A helical minibinder against an RNA-directed RNA polymerase

The target is an RNA-directed RNA polymerase, or possibly one domain of it. Its site is made largely of loops and neighbouring stretches of helix, where acidic side chains lie among aromatic rings and prolines.

Target sequence: MNYKITKNDIKLNWHDLLWGYEHHFLGWKDVVNYANKKIIEESNYDESVIELSMIDKTTTFKIEKLLKNIVKEERFYHTDKWLYIILLDLFNKRDELDDPLGKVEEIYENFDYPEEIESFVRYMPNTDDYDPSKHTYEENINRLYSKWENYLISKKEKFID

The binder has 87 residues and meets the site with its first and second helices.

Starting binder sequence: MTKEQYELKKLALTSMIKGVLRAQKRFDQYLVQQVKLILKMASSLEDAAKQIAEAYEFHEEYQARIQKKVDKNIEELIEVVEDEARS

The two are predicted to dock like this:
């Protein structure tokens, strides 16, 4: 899936940055900008952070090694933060998209079918007592958008600090 | 790789396999719900049969993609186990 994030107000740590870069949610310029911001904000920073701030289009091949030096690579990264970031960005721009629920389906597949979002994936069964045959098409669609929004509200506390 | 690194990789892959298999089972349940809805809402039995056939074709395509994810995760787990056995 090729997805361009329009805006991200969620604070990223270095591990988030490494994962997002490796999975093409972030570009090399995002990494350079993040490194520059860290230099400004922090009085004590790693030499790898300085090197990242000096990356240009001819030296992008260094980025992965530099990020791994900072992060001290973990073998298990919990993807639920990026799942939230992408679904929040999609929800906020849904009126600009042709098929926002179709994008949710793509995200569901690409993130290995995360259970926490199944309730608003158009092709998954209801897990409650809701009967879609007793509602209009519009009502059924609006319910999916409501569940999407409720997911974002419920996860906000976990990822916004 | 260390014993700890191996155990973490193994746990991550088995957890991912469980998640994808769960989604696969849920999607089977979706087909059942769709058939029930079609039979309740269709304008005629001929229309119902056409819609059921279409739902089944979609189901087969989607299950094929889910199965690829299961197969990939199993292949990765096999590689991890084989690499540890050789070290």
């Amino acid at each position: 899936m090729n997805y361009k994030i329009t805006k991200n107000d969620i604070k990223l740590n270095w591990h988030d940055l490494l994962w997002g870069y490796e999975h093409h949610f972030l570009g090399w310029k995002d990494v350079v900008n993040y490194a520059n911001k860290k230099i400004i904000e922090e009085s004590n920073y790693d030499e790898s952070v300085i090197e990242l701030s000096m990356i240009d289009k001819t030296t992008t091949f260094k980025i992965e090694k530099l990020l791994k030096n900072i992060v001290k690579e973990e073998r298990f990264y919990h993807t639920d933060k990026w799942l939230y970031i992408i679904l929040l960005d999609l929800f906020n721009k849904r009126d600009e998209l042709d098929d926002p629920l179709g994008k949710v389906e793509e995200i569901y597949e690409n993130f290995d079918y995360p259970e926490e979002i199944e309730s608003f994936v158009r092709y998954m069964p209801n897990t409650d007592d809701y009967d879609p045959s007793k509602h209009t098409y519009e009502e059924n669609i609006n319910r999916l958008y409501s569940k999407w929004e409720n997911y974002l509200i419920s996860k906000k506390e976990k990822f916004i600090d | 790789m260390t014993k700890e690194q191996y155990e973490l990789k193994k746990l991550a892959l088995t957890s991912m396999i469980k998640g994808v298999l769960r989604a696969q089972k849920r999607f089977d349940q979706y087909l059942v719900q769709q058939v029930k809805l079609i039979l309740k809402m269709a304008s005629s039995l001929e229309d119902a049969a056409k819609q059921i056939a279409e739902a089944y074709e979609f189901h087969e395509e989607y299950q094929a993609r889910i199965q690829k994810k299961v197969d990939k995760n199993i292949e990765e787990l096999i590689e991890v186990v084989e690499d540890e056995a050789r070290s």

All structures and binding effects described here are computed, and none has been measured. Each design is made from, and compared with, the best one so far, called the working design.

If A12Y is applied to the starting binder, binding is predicted to fall sharply. Ala12, in the first helix, rests against the target's Phe76, and with tyrosine there the binder cannot be placed reliably on the target. A space that suits a methyl group probably has no room for a phenol ring. Alanine stays.

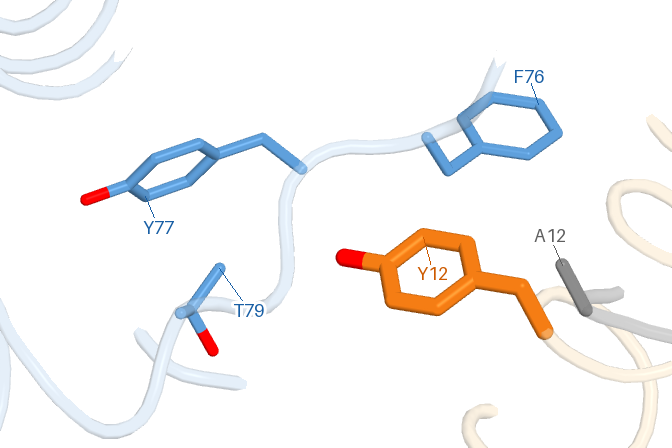
The A12Y change, with the old side chain in gray, the new one in orange, and target residues Phe76, Tyr77 and Thr79 in blue. In every panel, a dashed line is a polar contact in that particular model; only those that persist from model to model count as bonds in the text.

What M16K produces is tighter predicted binding. Met16, in the binder's first helix, only grazes the target's Asp112, whereas lysine lies against it and forms a salt bridge. A positive charge appears to suit this carboxylate better than a neutral thioether does. M16K enters the working design.

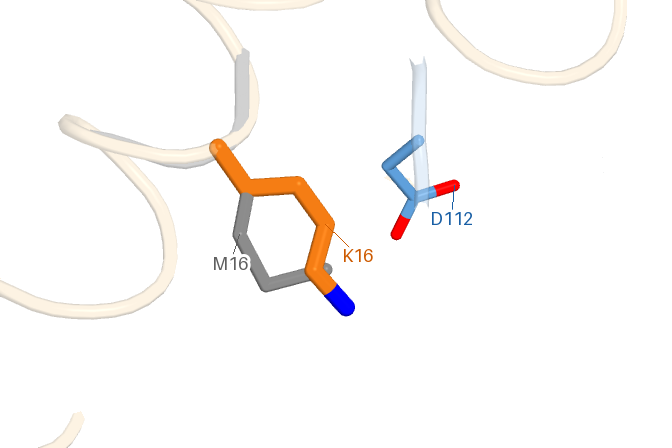
The M16K change beside the target's Asp112.

Modelling K40H suggests poorer binding. Lys40, late in the binder's first helix, makes a salt bridge with the target's Asp131 and a hydrogen bond to its Ser133. Histidine, shorter and mostly uncharged, still touches Ser133 but makes neither bond. That loss seems to outweigh a new contact between binder Leu8 and target Arg75, and lysine is kept.

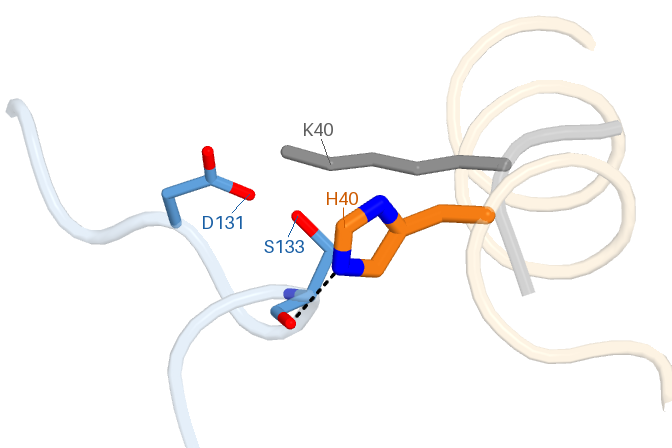
The K40H change with target residues Asp131 and Ser133.

The interface after R26L and R65G together is expected to be far less stable. In the working design, Arg26 of the first helix pairs with the target's Glu118, leans on its Pro125 and hydrogen-bonds to that proline's backbone. Arg65 of the second helix pairs with target Glu109. Without the two arginines, no dependable bound arrangement emerges. Lost charge pairing is a likely cause, and glycine may also loosen the helix, but the two changes cannot be judged separately. Both are dropped.

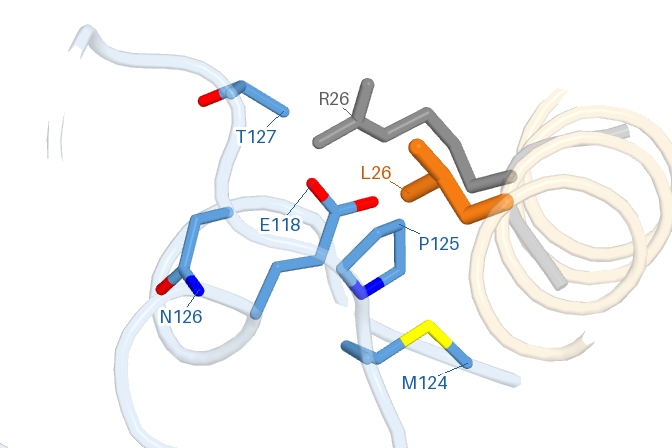
The R26L change near target residues Glu118, Met124 and Pro125.

The Q29R variant shows a large loss of predicted affinity. Gln29, in the binder's first helix, sits against the target's Pro125, and arginine leaves the binder's position uncertain. The longer, charged side chain may be hard to house beside this loop, however acidic the site is overall. Glutamine remains.

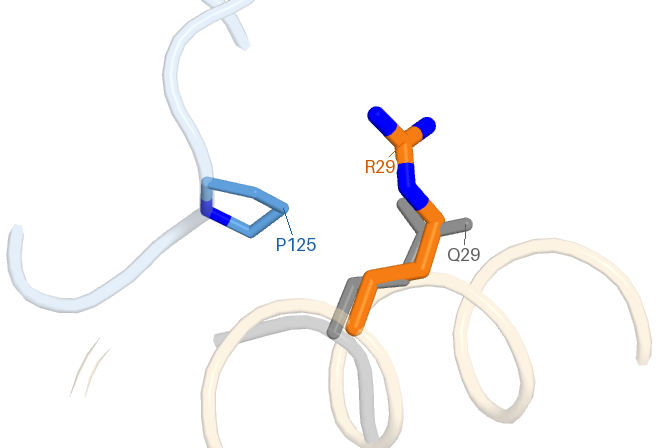
The Q29R change beside the target's Pro125.

If Y62I is made, binding is predicted to rise. This second-helix position touches the target's Tyr123 with either side chain, so the contacts do not explain the gain. Perhaps a compact aliphatic group fits more easily than a long ring bearing a hydroxyl. Y62I joins M16K in the working design.

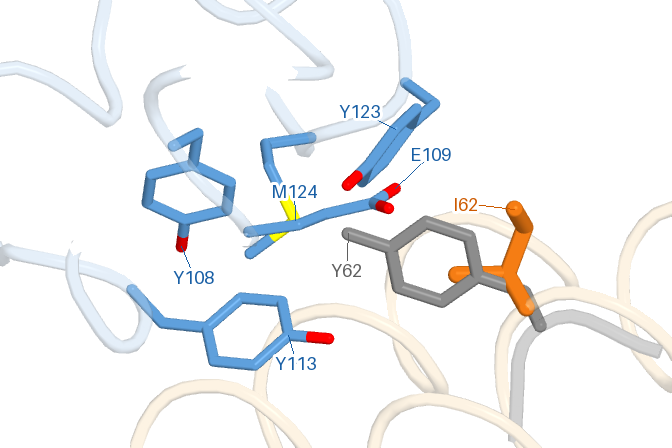
The Y62I change among target residues Tyr108, Glu109, Tyr113, Tyr123 and Met124.

What E4K and V70L produce together is stronger modelled binding. Neither position 4, in the binder's first helix, nor position 70, in its second, holds a lasting contact with the target before or after. Reversing a negative charge could help near an acidic surface, and leucine generally favors a helix more than valine does, but neither change can be credited alone. Both are carried forward.

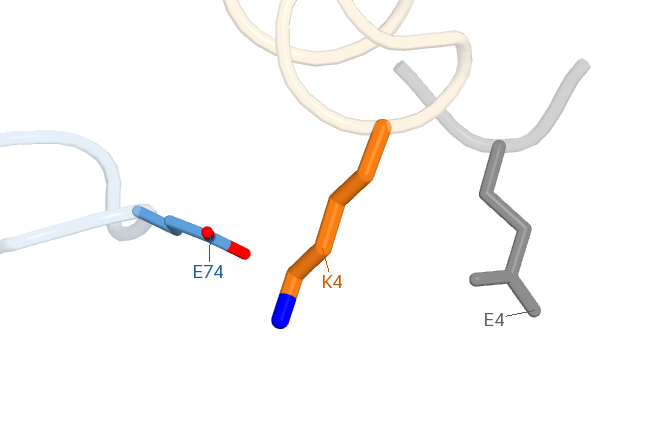
The E4K change with the target's Glu74.

Modelling R26K suggests essentially unchanged binding. Lysine lies against the target's Met124 and Pro125, but gives up arginine's salt bridge to Glu118 and its hydrogen bond to the Pro125 backbone. Elsewhere, binder Asn73 gains a hydrogen bond to target Asp112, which may compensate. The working design keeps Arg26.

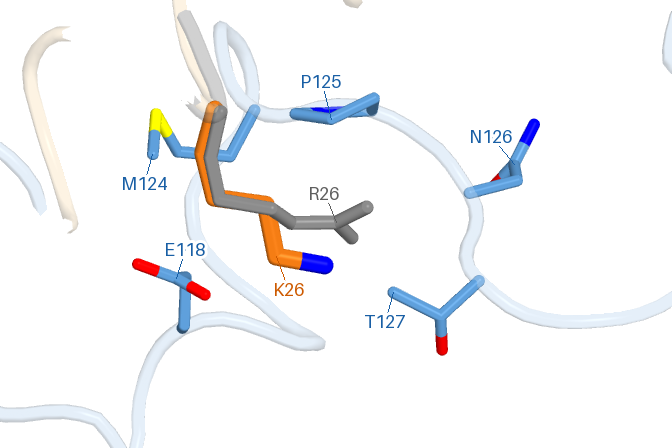
The R26K change near target residues Glu118, Met124 and Pro125.

The interface after V20F is predicted to be much less stable. Val20, in the binder's first helix, meets the target's Tyr113, and phenylalanine reaches both Tyr113 and Asp112. Binder Phe27 also comes to touch Tyr113, but binder Lys69 loses its packing against that ring, as does binder Arg26 against target Glu118. The added bulk probably wedges the surfaces out of register. The change is rejected.

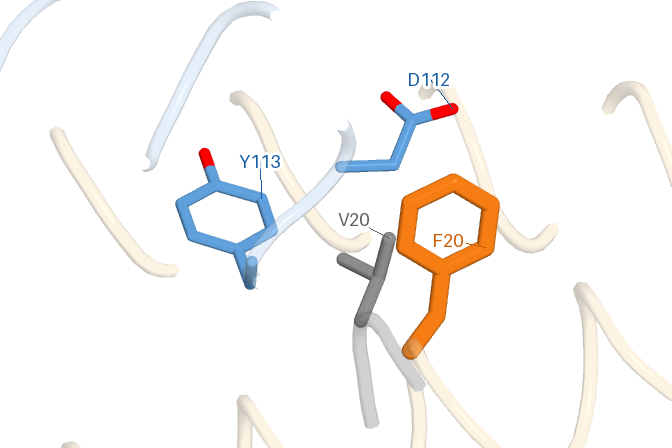
The V20F change beside target residues Asp112 and Tyr113.

The V20A variant shows a gain in predicted affinity. Alanine still touches the target's Tyr113. Near the start of the same helix, binder Lys4 gains a hydrogen bond to the backbone of target Glu74, and binder Leu11 takes over from Ala12 against target Phe76. With alanine ahead of valine and phenylalanine far behind, a small side chain seems to let the helix settle better over Tyr113. V20A enters the working design.

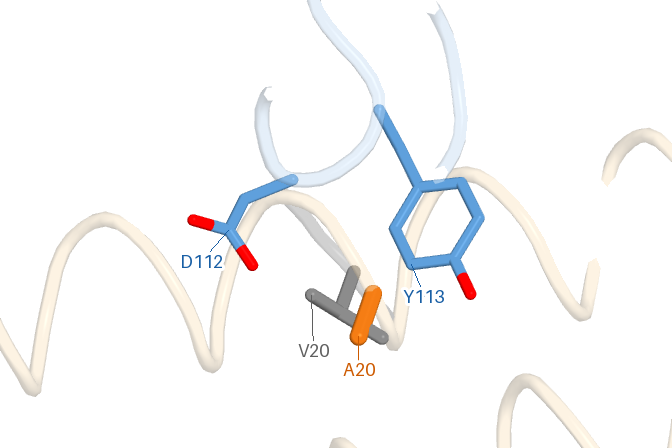
The V20A change beside target residues Asp112 and Tyr113.

If I62V is applied, binding is expected to stay about level. Valine is one carbon smaller than isoleucine and preserves the contact with the target's Tyr123. Either branched aliphatic side chain appears sufficient, and the binder retains Ile62.

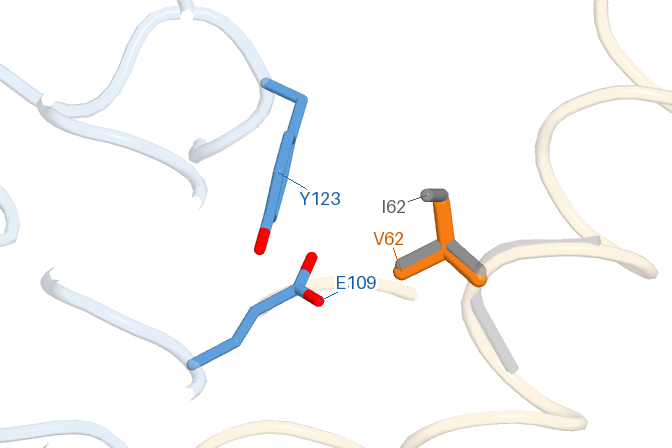
The I62V change with target residues Glu109 and Tyr123.

What K16A and I66V produce together is little difference in predicted binding. Binder Ala16 touches the target's Asp112 without the salt bridge, while Val66, in the second helix, keeps isoleucine's contact with target Tyr113. Binder Phe27 gains contacts with target Tyr108 and Tyr113, and binder Arg26 stops packing against target Glu118. The rearrangement may offset the lost charge pair, or part of the earlier benefit of M16K may come simply from removing methionine. Neither change is adopted.

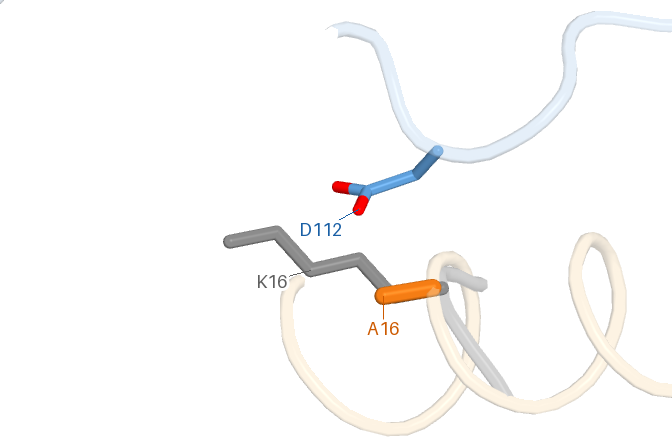
The K16A change beside the target's Asp112.

Modelling F58E suggests much the same binding as before. Phe58, in the binder's second helix, rests on the target's Tyr123, whereas glutamate finds no consistent partner. The ring evidently adds little, perhaps because binder Phe27, Tyr30 and Ile62 also cover that tyrosine. Phe58 stays.

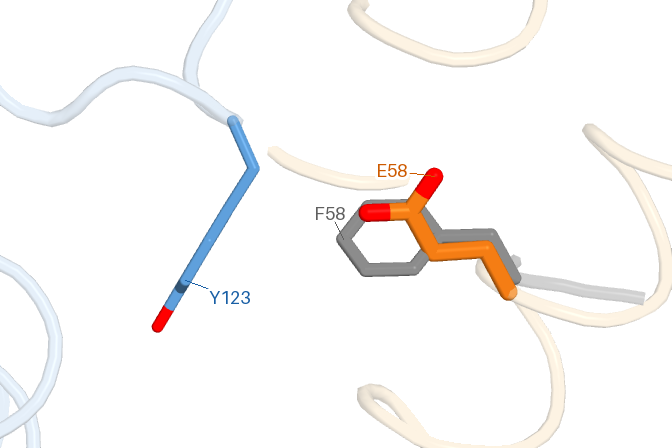
The F58E change with the target's Tyr123.

The modelled interface after L11K is about as stable as before. Leucine and lysine at this first-helix position both lie against the target's Phe76, presumably because lysine's methylene chain can stand in for a hydrocarbon side chain. The working design keeps Leu11.

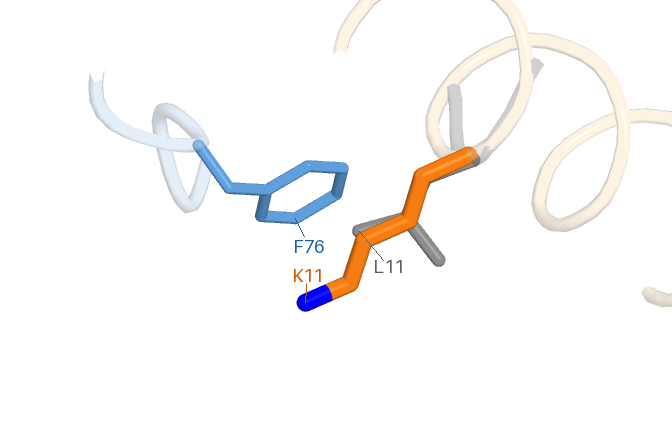
The L11K change beside the target's Phe76.

The R26K variant, now made in a binder carrying Ala20, roughly matches the working design in predicted affinity. Lysine touches the target's Glu118 and Pro125, but lacks arginine's salt bridge, its backbone hydrogen bond and its contact with target Met124. No new contact appears elsewhere this time, which suggests that those bonds are dispensable while a long, positive side chain remains against the loop. Arginine is retained.

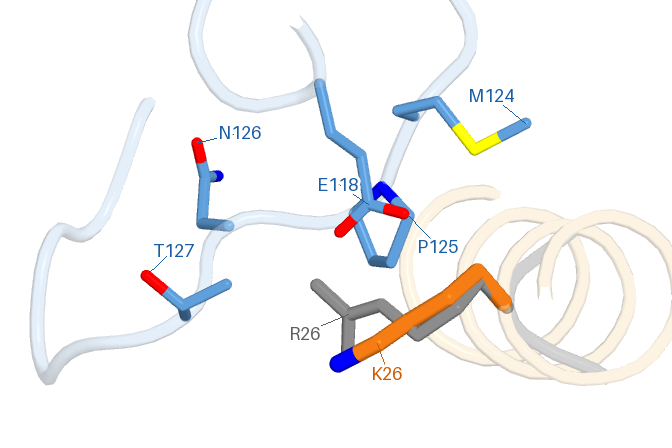
The R26K change with target residues Glu118, Met124, Pro125, Asn126 and Thr127.

If F27V and I62V are applied together, binding is predicted to hold roughly steady. In the binder's first helix, Val27 keeps phenylalanine's contacts with the target's Tyr123 and Met124, and in the second, Val62 still meets Tyr123. The hydrogen bond from binder Lys4 to target Glu74 disappears at no clear net cost. This patch seems to accept smaller nonpolar groups, but neither change is carried forward.

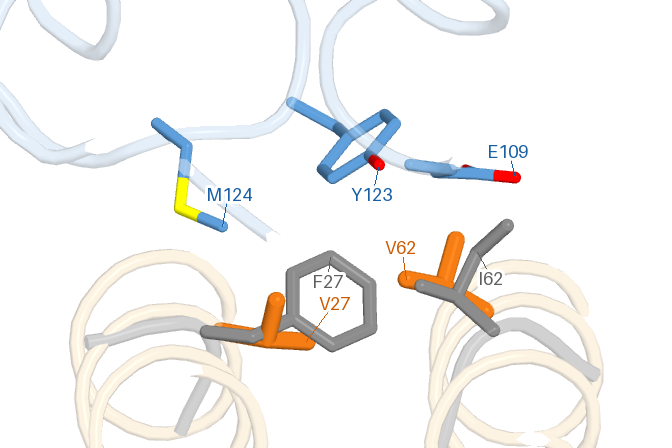
The F27V and I62V changes with target residues Glu109, Tyr123 and Met124.

The best design overall carries E4K, M16K, V20A, Y62I and V70L. It is predicted to bind far better than the starting binder, and its interface is modelled with confidence.

Final binder sequence: MTKKQYELKKLALTSKIKGALRAQKRFDQYLVQQVKLILKMASSLEDAAKQIAEAYEFHEEIQARIQKKLDKNIEELIEVVEDEARS

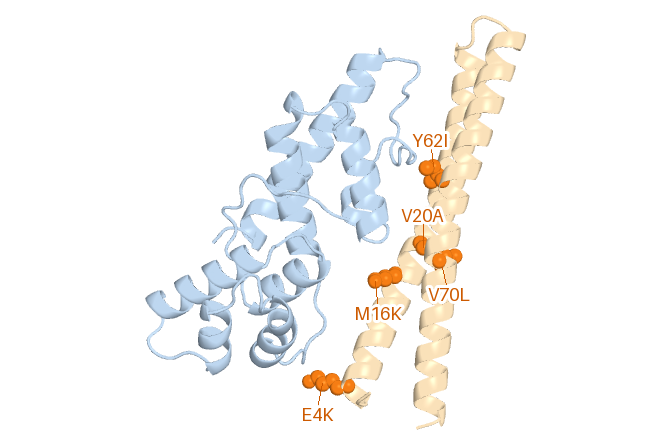
The whole final complex, with the target in pale blue, the binder in pale orange, and the side chains that differ from the start as orange spheres.

Against this target, the predictions favor a binder with compact side chains facing the aromatic rings and positive charges facing the acids. On the binder, alanine is the preferred residue of those tried at position 20, over target Tyr113, and isoleucine or valine suits position 62, against target Tyr123. Lysine is favored over histidine at position 40, by target Asp131 and Ser133, and over methionine at position 16, by target Asp112, although the latter salt bridge may not be essential. Position 26 accepts arginine or lysine, and positions 11 and 58 tolerate the charged replacements tried.

The modelled interface also rests on binder Arg22, Arg65 and Lys69, which pair with target Glu118, Glu109 and Asp112 respectively, and on binder Gln29, Tyr30 and Gln33 around target Pro125. Of these, only Gln29 is tested alone. The predictions argue against large aromatic residues at binder positions 12 and 20, against arginine at 29, and against trading the arginines at 26 and 65 together for leucine and glycine.